# Mutations in an antibody Fv directed at a bacterial DUF4258 domain-containing protein

Target sequence: MHCKQIILSRHAVQRMFTRGIPVSEVESVIQQGQMIEDYPDDHPYPSCLLLGESPEIPLHVVVAMDEGDGRCIVVTTYRPSPDQWHLDNKTRKP

Starting Fv: VH: EVQLVQSGAEVKKPGESLKISCKGSGYTSTLFTDGWVRQMPGKGLEWMGMIRFVDLKTYYSEKFKVQVTISADKSISTAYLQWSSLKASDTAMYYCARADIMDPSIYDYWGQGTLVTVSS VL: DIVMTQTPLSLSVTPGQPASISCRSSQSLLNRFGDNLLHWYLQKPGQSPQLLIYEADFRESGVPDRFSGSGSGTDFTLKISRVEAEDVGVYYCMQGLEKPYTFGQGTKVEIK

Structure prediction before any mutation:
Amino acid sequence: MHCKQIILSRHAVQRMFTRGIPVSEVESVIQQGQMIEDYPDDHPYPSCLLLGESPEIPLHVVVAMDEGDGRCIVVTTYRPSPDQWHLDNKTRKP
Amino acid sequence: EVQLVQSGAEVKKPGESLKISCKGSGYTSTLFTDGWVRQMPGKGLEWMGMIRFVDLKTYYSEKFKVQVTISADKSISTAYLQWSSLKASDTAMYYCARADIMDPSIYDYWGQGTLVTVSS
Amino acid sequence: DIVMTQTPLSLSVTPGQPASISCRSSQSLLNRFGDNLLHWYLQKPGQSPQLLIYEADFRESGVPDRFSGSGSGTDFTLKISRVEAEDVGVYYCMQGLEKPYTFGQGTKVEIK
């Protein structure tokens, strides 16, 4: 995913802090991660779910795209739970 | 310093129109929404609707959709709540509150409230 | 619309004692990413509401650590470990999962 600017909201930073997720890991997932879900109807901006390339330390990052400005806004980030995700970290459990 | 300053108290008669305002300062308004919350005398909080400053998109609670109009002027960071014909049952305190566009239900700053009294 | 139910509706507390307020929703408040979109506000007498807790258990900046939130899905709790005089007012839970956003009825906390 290509972004001219990555923006972390105050609330996203707080979630990263309490979950022990470094900013550098989030930025790496945005640049090099795989889109595993697409949310084109999200408002005010379309968003997507990205999975990081490291299988040892899986990370999900939700990014909204302000397409007019080329800005990427981190909505949330978390480590996928096996309670909610299959072992591939791409397929939701029912 | 983040502030939301609302217009002053209003005393009106049934059938009159009214437009009250909520002016934000100390932040970039296009990164936020403005929500309106009603509190009838002695009662709890009721969410009325909201407006997103970046695109002026509005959302209404169905209860209020026909009764009020929500609008904003981005150039002065001001949101408005408007009635074309007031009823006595519109007597209430009206609060505005802001939320980040990415967390639109988290109202972190509130206006001081505008008391609207509608009586014959 | 999601119905929010608070208990108790009124609470009279001796200063320094704990208080606990329950909030239940008519459906789960978990969003697609596992966040609970449940927020707590305090309205002190004669004042505007103020945010205390967002997303069930995150304390807003400037809120004393005697306030804590917990719960998930449909069942949530606000706790005050030691009630002080300035904690008097009406506490509201609010769901932010679906529009229209909805509040609980409020819990009035008084000092006896």
């Amino acid at each position: 995913m290509h972004c001219k600017q990555i923006i972390l909201s105050r609330h996203a930073v707080q979630r990263m802090f309490t979950r022990g997720i470094p900013v550098s890991e989030v930025e790496s997932v945005i640049q090099q991660g795989q889109m595993i879900e697409d949310y084109p109807d999200d408002h005010p901006y379309p968003s997507c779910l990205l999975l990081g390339e490291s299988p040892e330390i899986p990370l999900h990052v939700v990014v909204a795209m302000d397409e007019g400005d080329g800005r990427c806004i981190v909505v949330t980030t978390y480590r996928p739970s096996p309670d909610q995700w299959h072992l591939d970290n791409k397929t939701r459990k029912p | 310093e983040v502030q939301l300053v609302q217009s002053g108290a209003e005393v009106k008669k049934p059938g009159e129109s009214l437009k009250i305002s909520c002016k934000g300062s100390g932040y970039t308004s296009t990164l936020f929404t403005d929500g309106w919350v009603r509190q009838m005398p002695g009662k709890g909080l009721e969410w009325m609707g909201m407006i997103r400053f970046v695109d002026l998109k509005t959302y209404y609670s169905e209860k209020f959709k026909v009764q009020v109009t929500i609008s904003a002027d981005k150039s002065i960071s001001t949101a408005y709540l408007q009635w074309s014909s007031l009823k006595a049952s519109d007597t209430a305190m009206y609060y505005c509150a802001r939320a980040d566009i990415m967390d639109p239900s988290i109202y972190d700053y509130w206006g001081q409230g505008t008391l609207v009294t509608v009586s014959s | 619309d999601i119905v929010m139910t608070q208990t108790p509706l009124s609470l009279s507390v001796t200063p320094g004692q704990p208080a606990s307020i329950s909030c239940r929703s008519s459906q789960s408040l978990l969003n697609r990413f596992g966040d609970n979109l449940l927020h707590w506000y305090l309205q002190k007498p004669g004042q505007s509401p103020q945010l205390l807790i967002y997303e069930a258990d995150f304390r807003e900046s400037g809120v004393p650590d005697r306030f804590s939130g917990s719960g998930s899905g449909t069942d949530f709790t606000l706790k005050i470990s030691r009630v002080e005089a300035e904690d008097v007012g009406v506490y509201y839970c609010m769901q932010g999962l679906e529009k229209p956003y909805t509040f609980g009825q409020g819990t009035k906390v008084e000092i006896k």

The site on this DUF4258 domain-containing protein combined a basic helix (Arg10, His11, Gln14, Arg15, Thr18, Arg19), a largely hydrophobic sheet (including Tyr39, Val62, Ile73, Val75, Thr76 and Tyr78) and a loop spanning Asp42, His43, Pro44 and Tyr45. All structures and binding effects described here were predicted by computation, not measured.

Antibody residues are always marked heavy or light and are numbered sequentially along each chain; unmarked residues belong to the target. Each mutant was built from, and compared with, the best design so far, called the working design.

## Mutant 1

Heavy isoleucine 101, a CDR-H3 residue resting against Pro44 and Tyr45, was changed to phenylalanine. The modelled interface improved greatly, and the mutant became the working design. The ring kept both contacts and reached Ile73, while heavy Leu31, Val54 and Asp100 settled against Arg71, Pro44 and Ser9, respectively. The gain may have reflected this broader seating of the heavy chain as much as the ring itself.

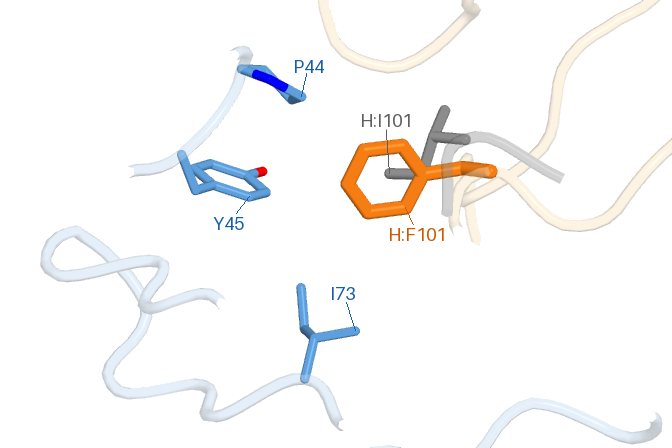
Heavy isoleucine 101 (gray) to phenylalanine (orange), with target Pro44, Tyr45 and Ile73 (blue). The close-ups each come from a single predicted structure, whose polar contacts are dashed; the text counts only contacts that most of the models share.

## Mutant 2

Heavy tyrosine 109 to valine was combined with light tyrosine 54 to histidine and light arginine 59 to leucine. Heavy Tyr109 (CDR-H3) had grazed Arg10, light Tyr54 (framework) had lain against His11 and Gln14, and both it and light Arg59 (CDR-L2) had hydrogen-bonded to Gln14. Predicted affinity was far lower, and the mutant was discarded. Light His54 still bonded to Gln14 but lost the packing, and neither aliphatic replacement held a lasting contact. Reduced coverage of the helix may have been responsible, although no mutation was isolated.

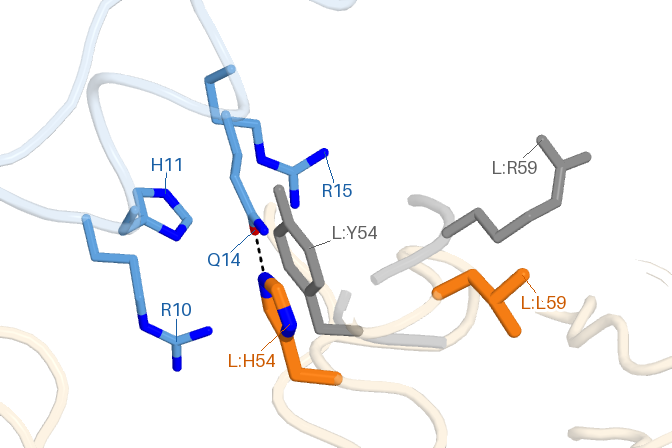
Light tyrosine 54 to histidine and light arginine 59 to leucine, with Arg10, His11, Gln14 and Arg15.

## Mutant 3

Heavy aspartate 108 to leucine (CDR-H3) was paired with light arginine 59 to glutamine. The aspartate had formed a salt bridge with Arg10 and touched His11; the arginine had made a backbone hydrogen bond with Gln14. The calculation strongly disfavored the pair, which was dropped. Heavy Leu108 merely leaned on Arg10, light Gln59 disengaged, and heavy Asp103 lost its bonds to Ser9 and Arg15. A bulky hydrophobic group beside the polar helix may have contributed.

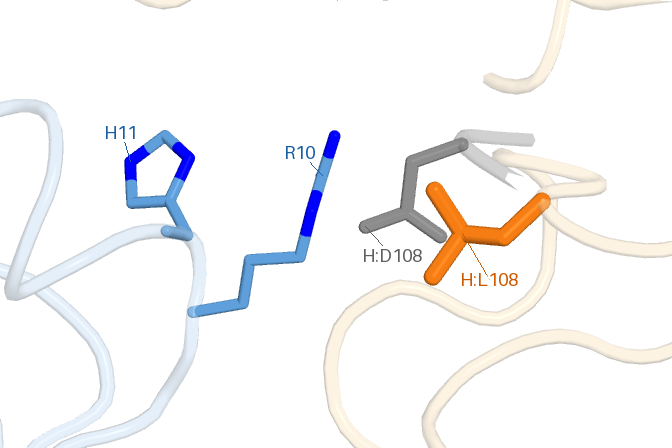
Heavy aspartate 108 to leucine, with Arg10 and His11.

## Mutant 4

Heavy aspartate 108, the partner of Arg10 and His11, was changed to serine alone. Predicted affinity was essentially unchanged, so the aspartate stayed. Serine hydrogen-bonded to both target residues, suggesting that a small side chain could serve without a charge.

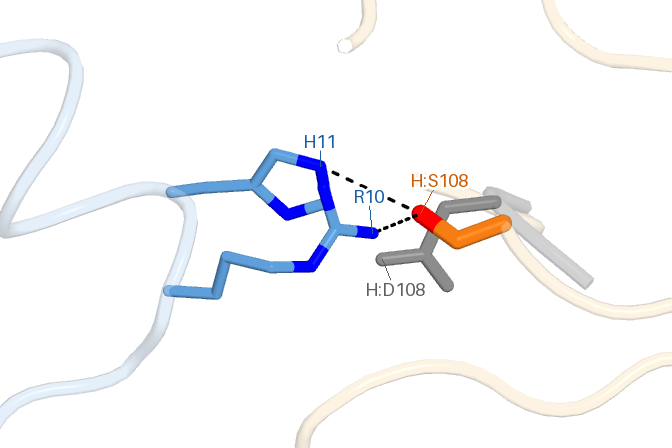
Heavy aspartate 108 to serine, with Arg10 and His11.

## Mutant 5

This mutant carried heavy aspartate 100 to histidine and heavy isoleucine 106 to histidine in CDR-H3, plus light glutamate 55 to aspartate in CDR-L2. The original residues had touched Ser9, touched His11 and formed a salt bridge with Arg15, respectively. The modelled interface deteriorated sharply, and none was kept. Heavy His100 found no stable partner, heavy His106 shifted to Arg10, and light Asp55 retained Arg15 while bonding to His11. Heavy Asp103 again lost Ser9 and Arg15, so a disturbed CDR-H3 with less negative charge was a plausible cause.

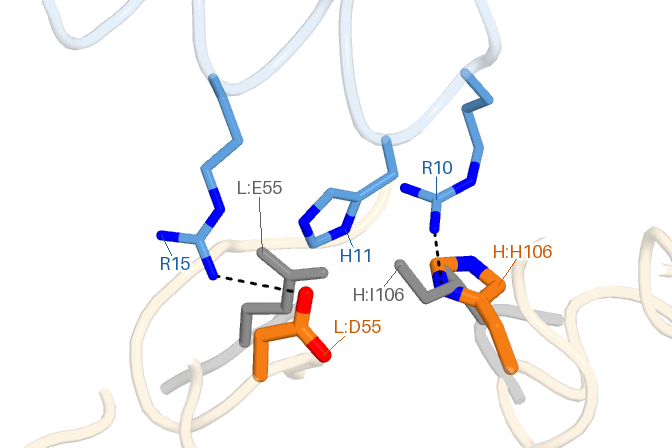
Light glutamate 55 to aspartate and heavy isoleucine 106 to histidine, with Arg10, His11 and Arg15.

## Mutant 6

Light phenylalanine 33 to asparagine (CDR-L1) accompanied light phenylalanine 58 to tyrosine (CDR-L2). The first ring had nestled among Tyr39, Val62, Thr76 and Tyr78, and the second against Arg15 and Thr18. The mutant performed on a par with the working design in silico and was not adopted. Light Asn33 touched only Thr76, whereas light Tyr58 kept its packing and added a hydrogen bond to Arg19. The effects may have cancelled, or both may have been small.

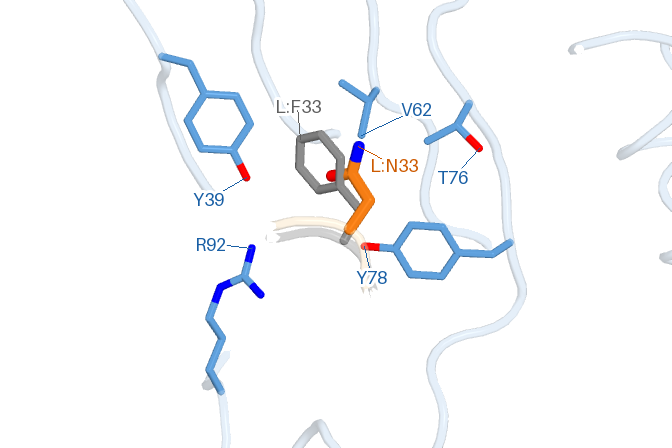
Light phenylalanine 33 to asparagine, with Tyr39, Val62, Thr76 and Tyr78.

## Mutant 7

Heavy arginine 52, which touched Pro44 from CDR-H2, was changed to tyrosine, and heavy aspartate 100, beside Ser9, to glutamate. The pair was predicted to stabilize the complex and entered the working design. Heavy Tyr52 covered His43 as well as Pro44, and heavy Asp55 and Lys57 also engaged His43. Heavy Glu100 hydrogen-bonded to the backbone of Arg10 and His11, probably because its extra length brought the carboxylate to the start of the helix, where backbone amides tend to be exposed. Either mutation could have supplied the gain.

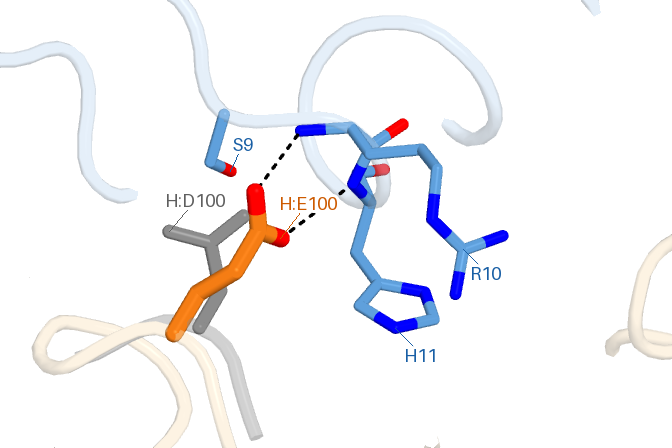
Heavy aspartate 100 to glutamate, with Ser9, Arg10 and His11.

## Mutant 8

Heavy aspartate 103 in CDR-H3, which formed a salt bridge with Arg15, was changed to serine. The calculation was indifferent, and the working design stood. Serine only brushed Arg15. The bridge was perhaps dispensable because light Glu55 also paired with that arginine.

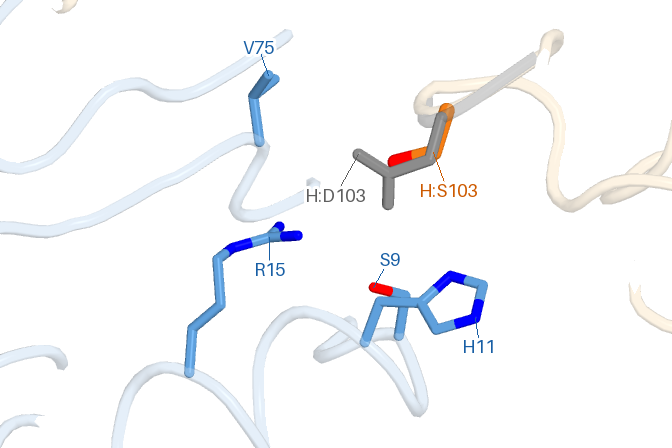
Heavy aspartate 103 to serine, with Ser9, His11, Arg15 and Val75.

## Mutant 9

Heavy aspartate 108 to alanine was combined with light aspartate 35 to glutamate (CDR-L1) and light phenylalanine 58 to tyrosine. Heavy Asp108 had bonded to Arg10 and His11, light Asp35 had paired with Arg19, and light Phe58 had rested on Arg15 and Thr18. Predicted affinity was higher, and all three were carried forward.

Light Glu35 kept the Arg19 salt bridge and reached Thr76 with a hydrogen bond, while light Tyr58 also bonded to Arg19. Heavy Ala108 made little contact, but light Glu60 gained a hydrogen bond to His11. The fuller polar network around Arg19 was a likely contributor, although the individual effects were not separated.

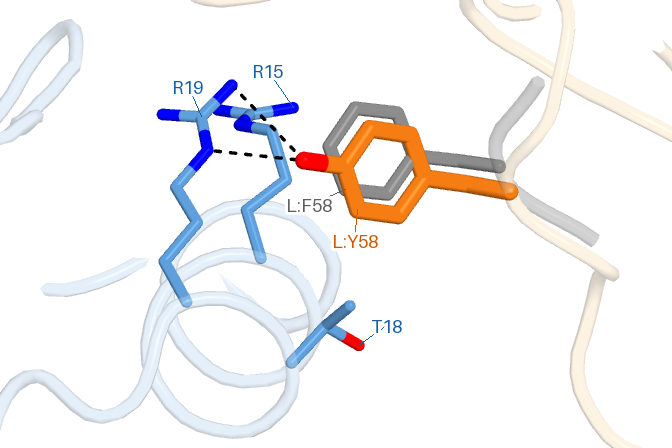
Light phenylalanine 58 to tyrosine, with Arg15, Thr18 and Arg19.

## Mutant 10

Heavy phenylalanine 101 to tyrosine was paired with light phenylalanine 33 to asparagine. The former had contacted Pro44, Tyr45 and Ile73, and the latter Tyr39, Val62, Thr76 and Tyr78. The modelled interface neither improved nor deteriorated appreciably, and both phenylalanines stayed. Heavy Tyr101 preserved the ring's contacts, while light Asn33 kept only Thr76 and Tyr78, suggesting that the lost sheet packing contributed little.

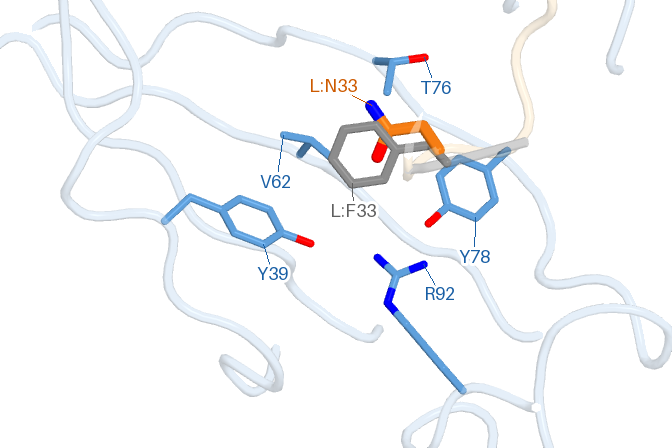
Light phenylalanine 33 to asparagine, beside Tyr39, Val62, Thr76 and Tyr78.

## Mutant 11

The mutations were heavy methionine 102 to alanine (CDR-H3), heavy aspartate 103 to serine and light phenylalanine 33 to asparagine. These residues had engaged Ser9, Arg15 and the sheet around Val62, respectively. Predicted affinity hardly moved, and the mutant was set aside. Heavy Ala102 touched Val75, heavy Ser103 skimmed His11 and Arg15, and light Asn33 retained only Thr76. Light Glu35 also lost its Arg19 salt bridge, while heavy Glu100 and Phe101 gained His11 and Ala64. The contacts did not readily explain this tolerance.

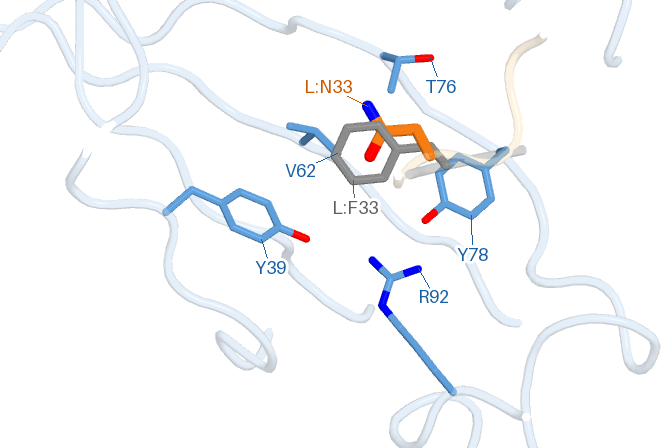
Light phenylalanine 33 to asparagine, with Tyr39, Val62, Thr76, Tyr78 and Arg92.

## Mutant 12

Light arginine 59, linked to Gln14 by a backbone hydrogen bond, was changed to serine. The mutation was neutral in silico and was not retained. Serine made only marginal contact with Gln14, implying that the bond was of minor value in this design.

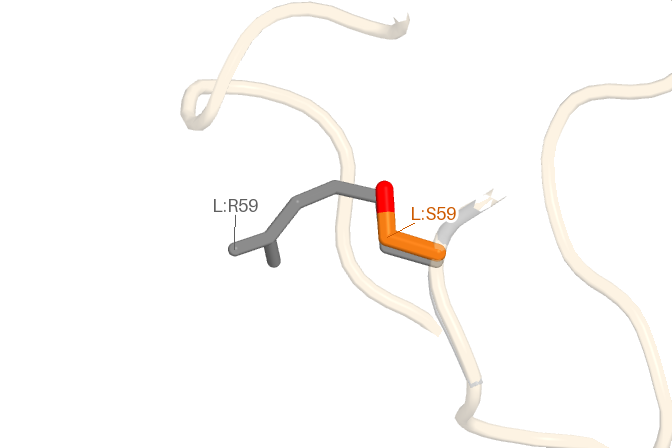
Light arginine 59 to serine, with no target residue near enough to be drawn.

## Mutant 13

Heavy glutamate 100, which touched Ser9 and bonded to the Arg10 backbone, was returned to aspartate. The predicted stability of the complex was about the same, and glutamate remained. Aspartate kept Ser9 but lost the backbone bond. This pointed to heavy Tyr52 as the likelier source of the gain in mutant 7, although the background had since changed.

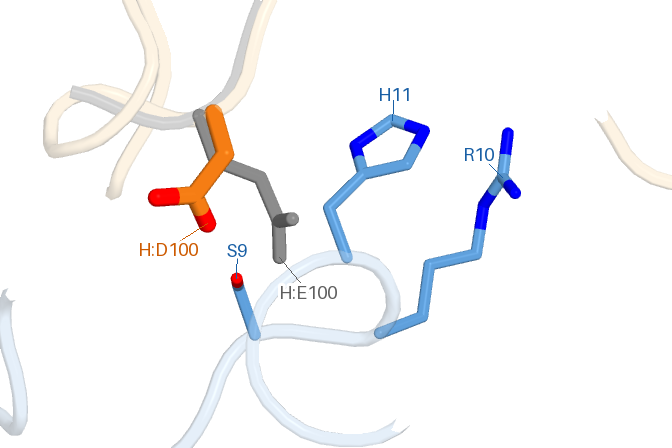
Heavy glutamate 100 to aspartate, with Ser9, Arg10 and His11.

## Mutant 14

Heavy methionine 102, which lay against Ser9, was changed to leucine. The calculation showed no clear preference, leaving methionine in place. Leucine instead met Ala64, Ile73 and Val75, apparently exchanging one contact surface for another of similar worth.

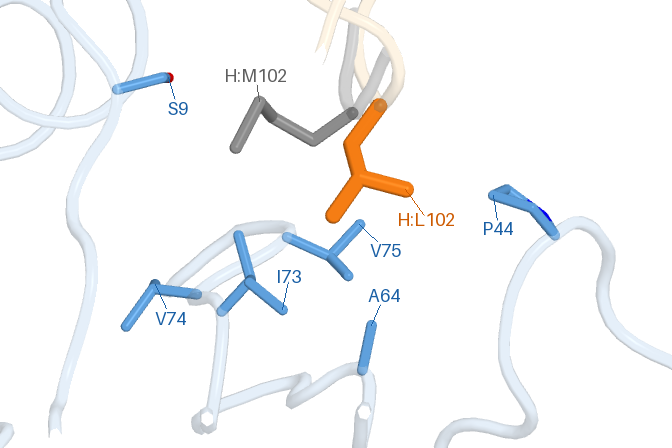
Heavy methionine 102 to leucine, with Ser9, Ala64, Ile73 and Val75.

## Mutant 15

Heavy phenylalanine 101, seated on Pro44, Tyr45 and Ile73, was changed to asparagine. Predicted affinity was comparable, and phenylalanine was kept. Asparagine touched only Pro44, but heavy Leu31 took up Ile73 and heavy Met102 reached Pro44. These neighbors, together with the contacts acquired since mutant 1, may have made the ring dispensable.

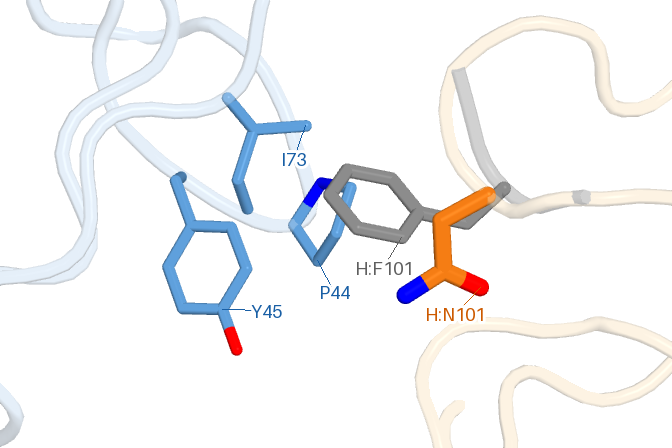
Heavy phenylalanine 101 to asparagine, with Pro44, Tyr45 and Ile73.

## The final design and what the target favors

Mutant 9 was the best design overall and far outperformed the starting Fv in silico. Its accumulated mutations gave heavy Tyr52, Glu100, Phe101 and Ala108, and light Glu35 and Tyr58.

Final Fv: VH: EVQLVQSGAEVKKPGESLKISCKGSGYTSTLFTDGWVRQMPGKGLEWMGMIYFVDLKTYYSEKFKVQVTISADKSISTAYLQWSSLKASDTAMYYCARAEFMDPSIYAYWGQGTLVTVSS VL: DIVMTQTPLSLSVTPGQPASISCRSSQSLLNRFGENLLHWYLQKPGQSPQLLIYEADYRESGVPDRFSGSGSGTDFTLKISRVEAEDVGVYYCMQGLEKPYTFGQGTKVEIK

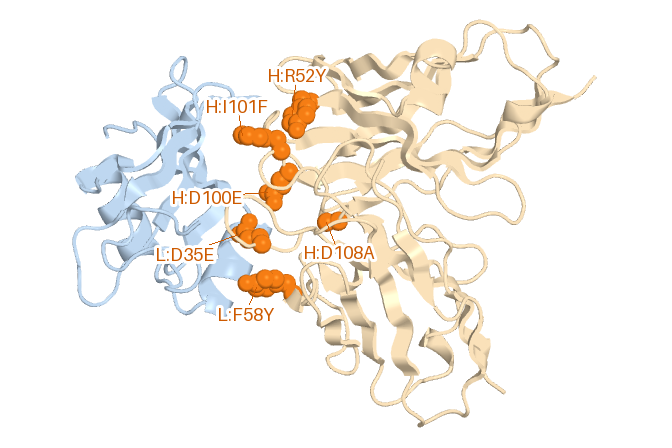
The final complex, with the target in pale blue, the Fv in pale orange and the mutated side chains as orange spheres.

The predictions favored aromatic residues at heavy 52 and 101 against the His43 to Tyr45 loop, although the ring at heavy 101 mattered less once the interface had grown. Along the basic helix they favored acids and tyrosines: light Glu35 and Tyr58 at Arg19, light Glu55 at Arg15, light Tyr54 across His11 and Gln14, and either acid at heavy 100. Support for these helix contacts came mostly from combined mutations.

Heavy 102 and 103 and light 33 and 59 tolerated smaller side chains, and heavy 108 accepted aspartate, serine or alanine, so a visible contact was not always an important one. The calculation disfavored combinations that placed leucine at heavy 108, put histidines at heavy 100 and 106, or removed the tyrosines at light 54 and heavy 109. All of these altered the surface facing Arg10, His11 and Gln14, where the predictions called for the most caution.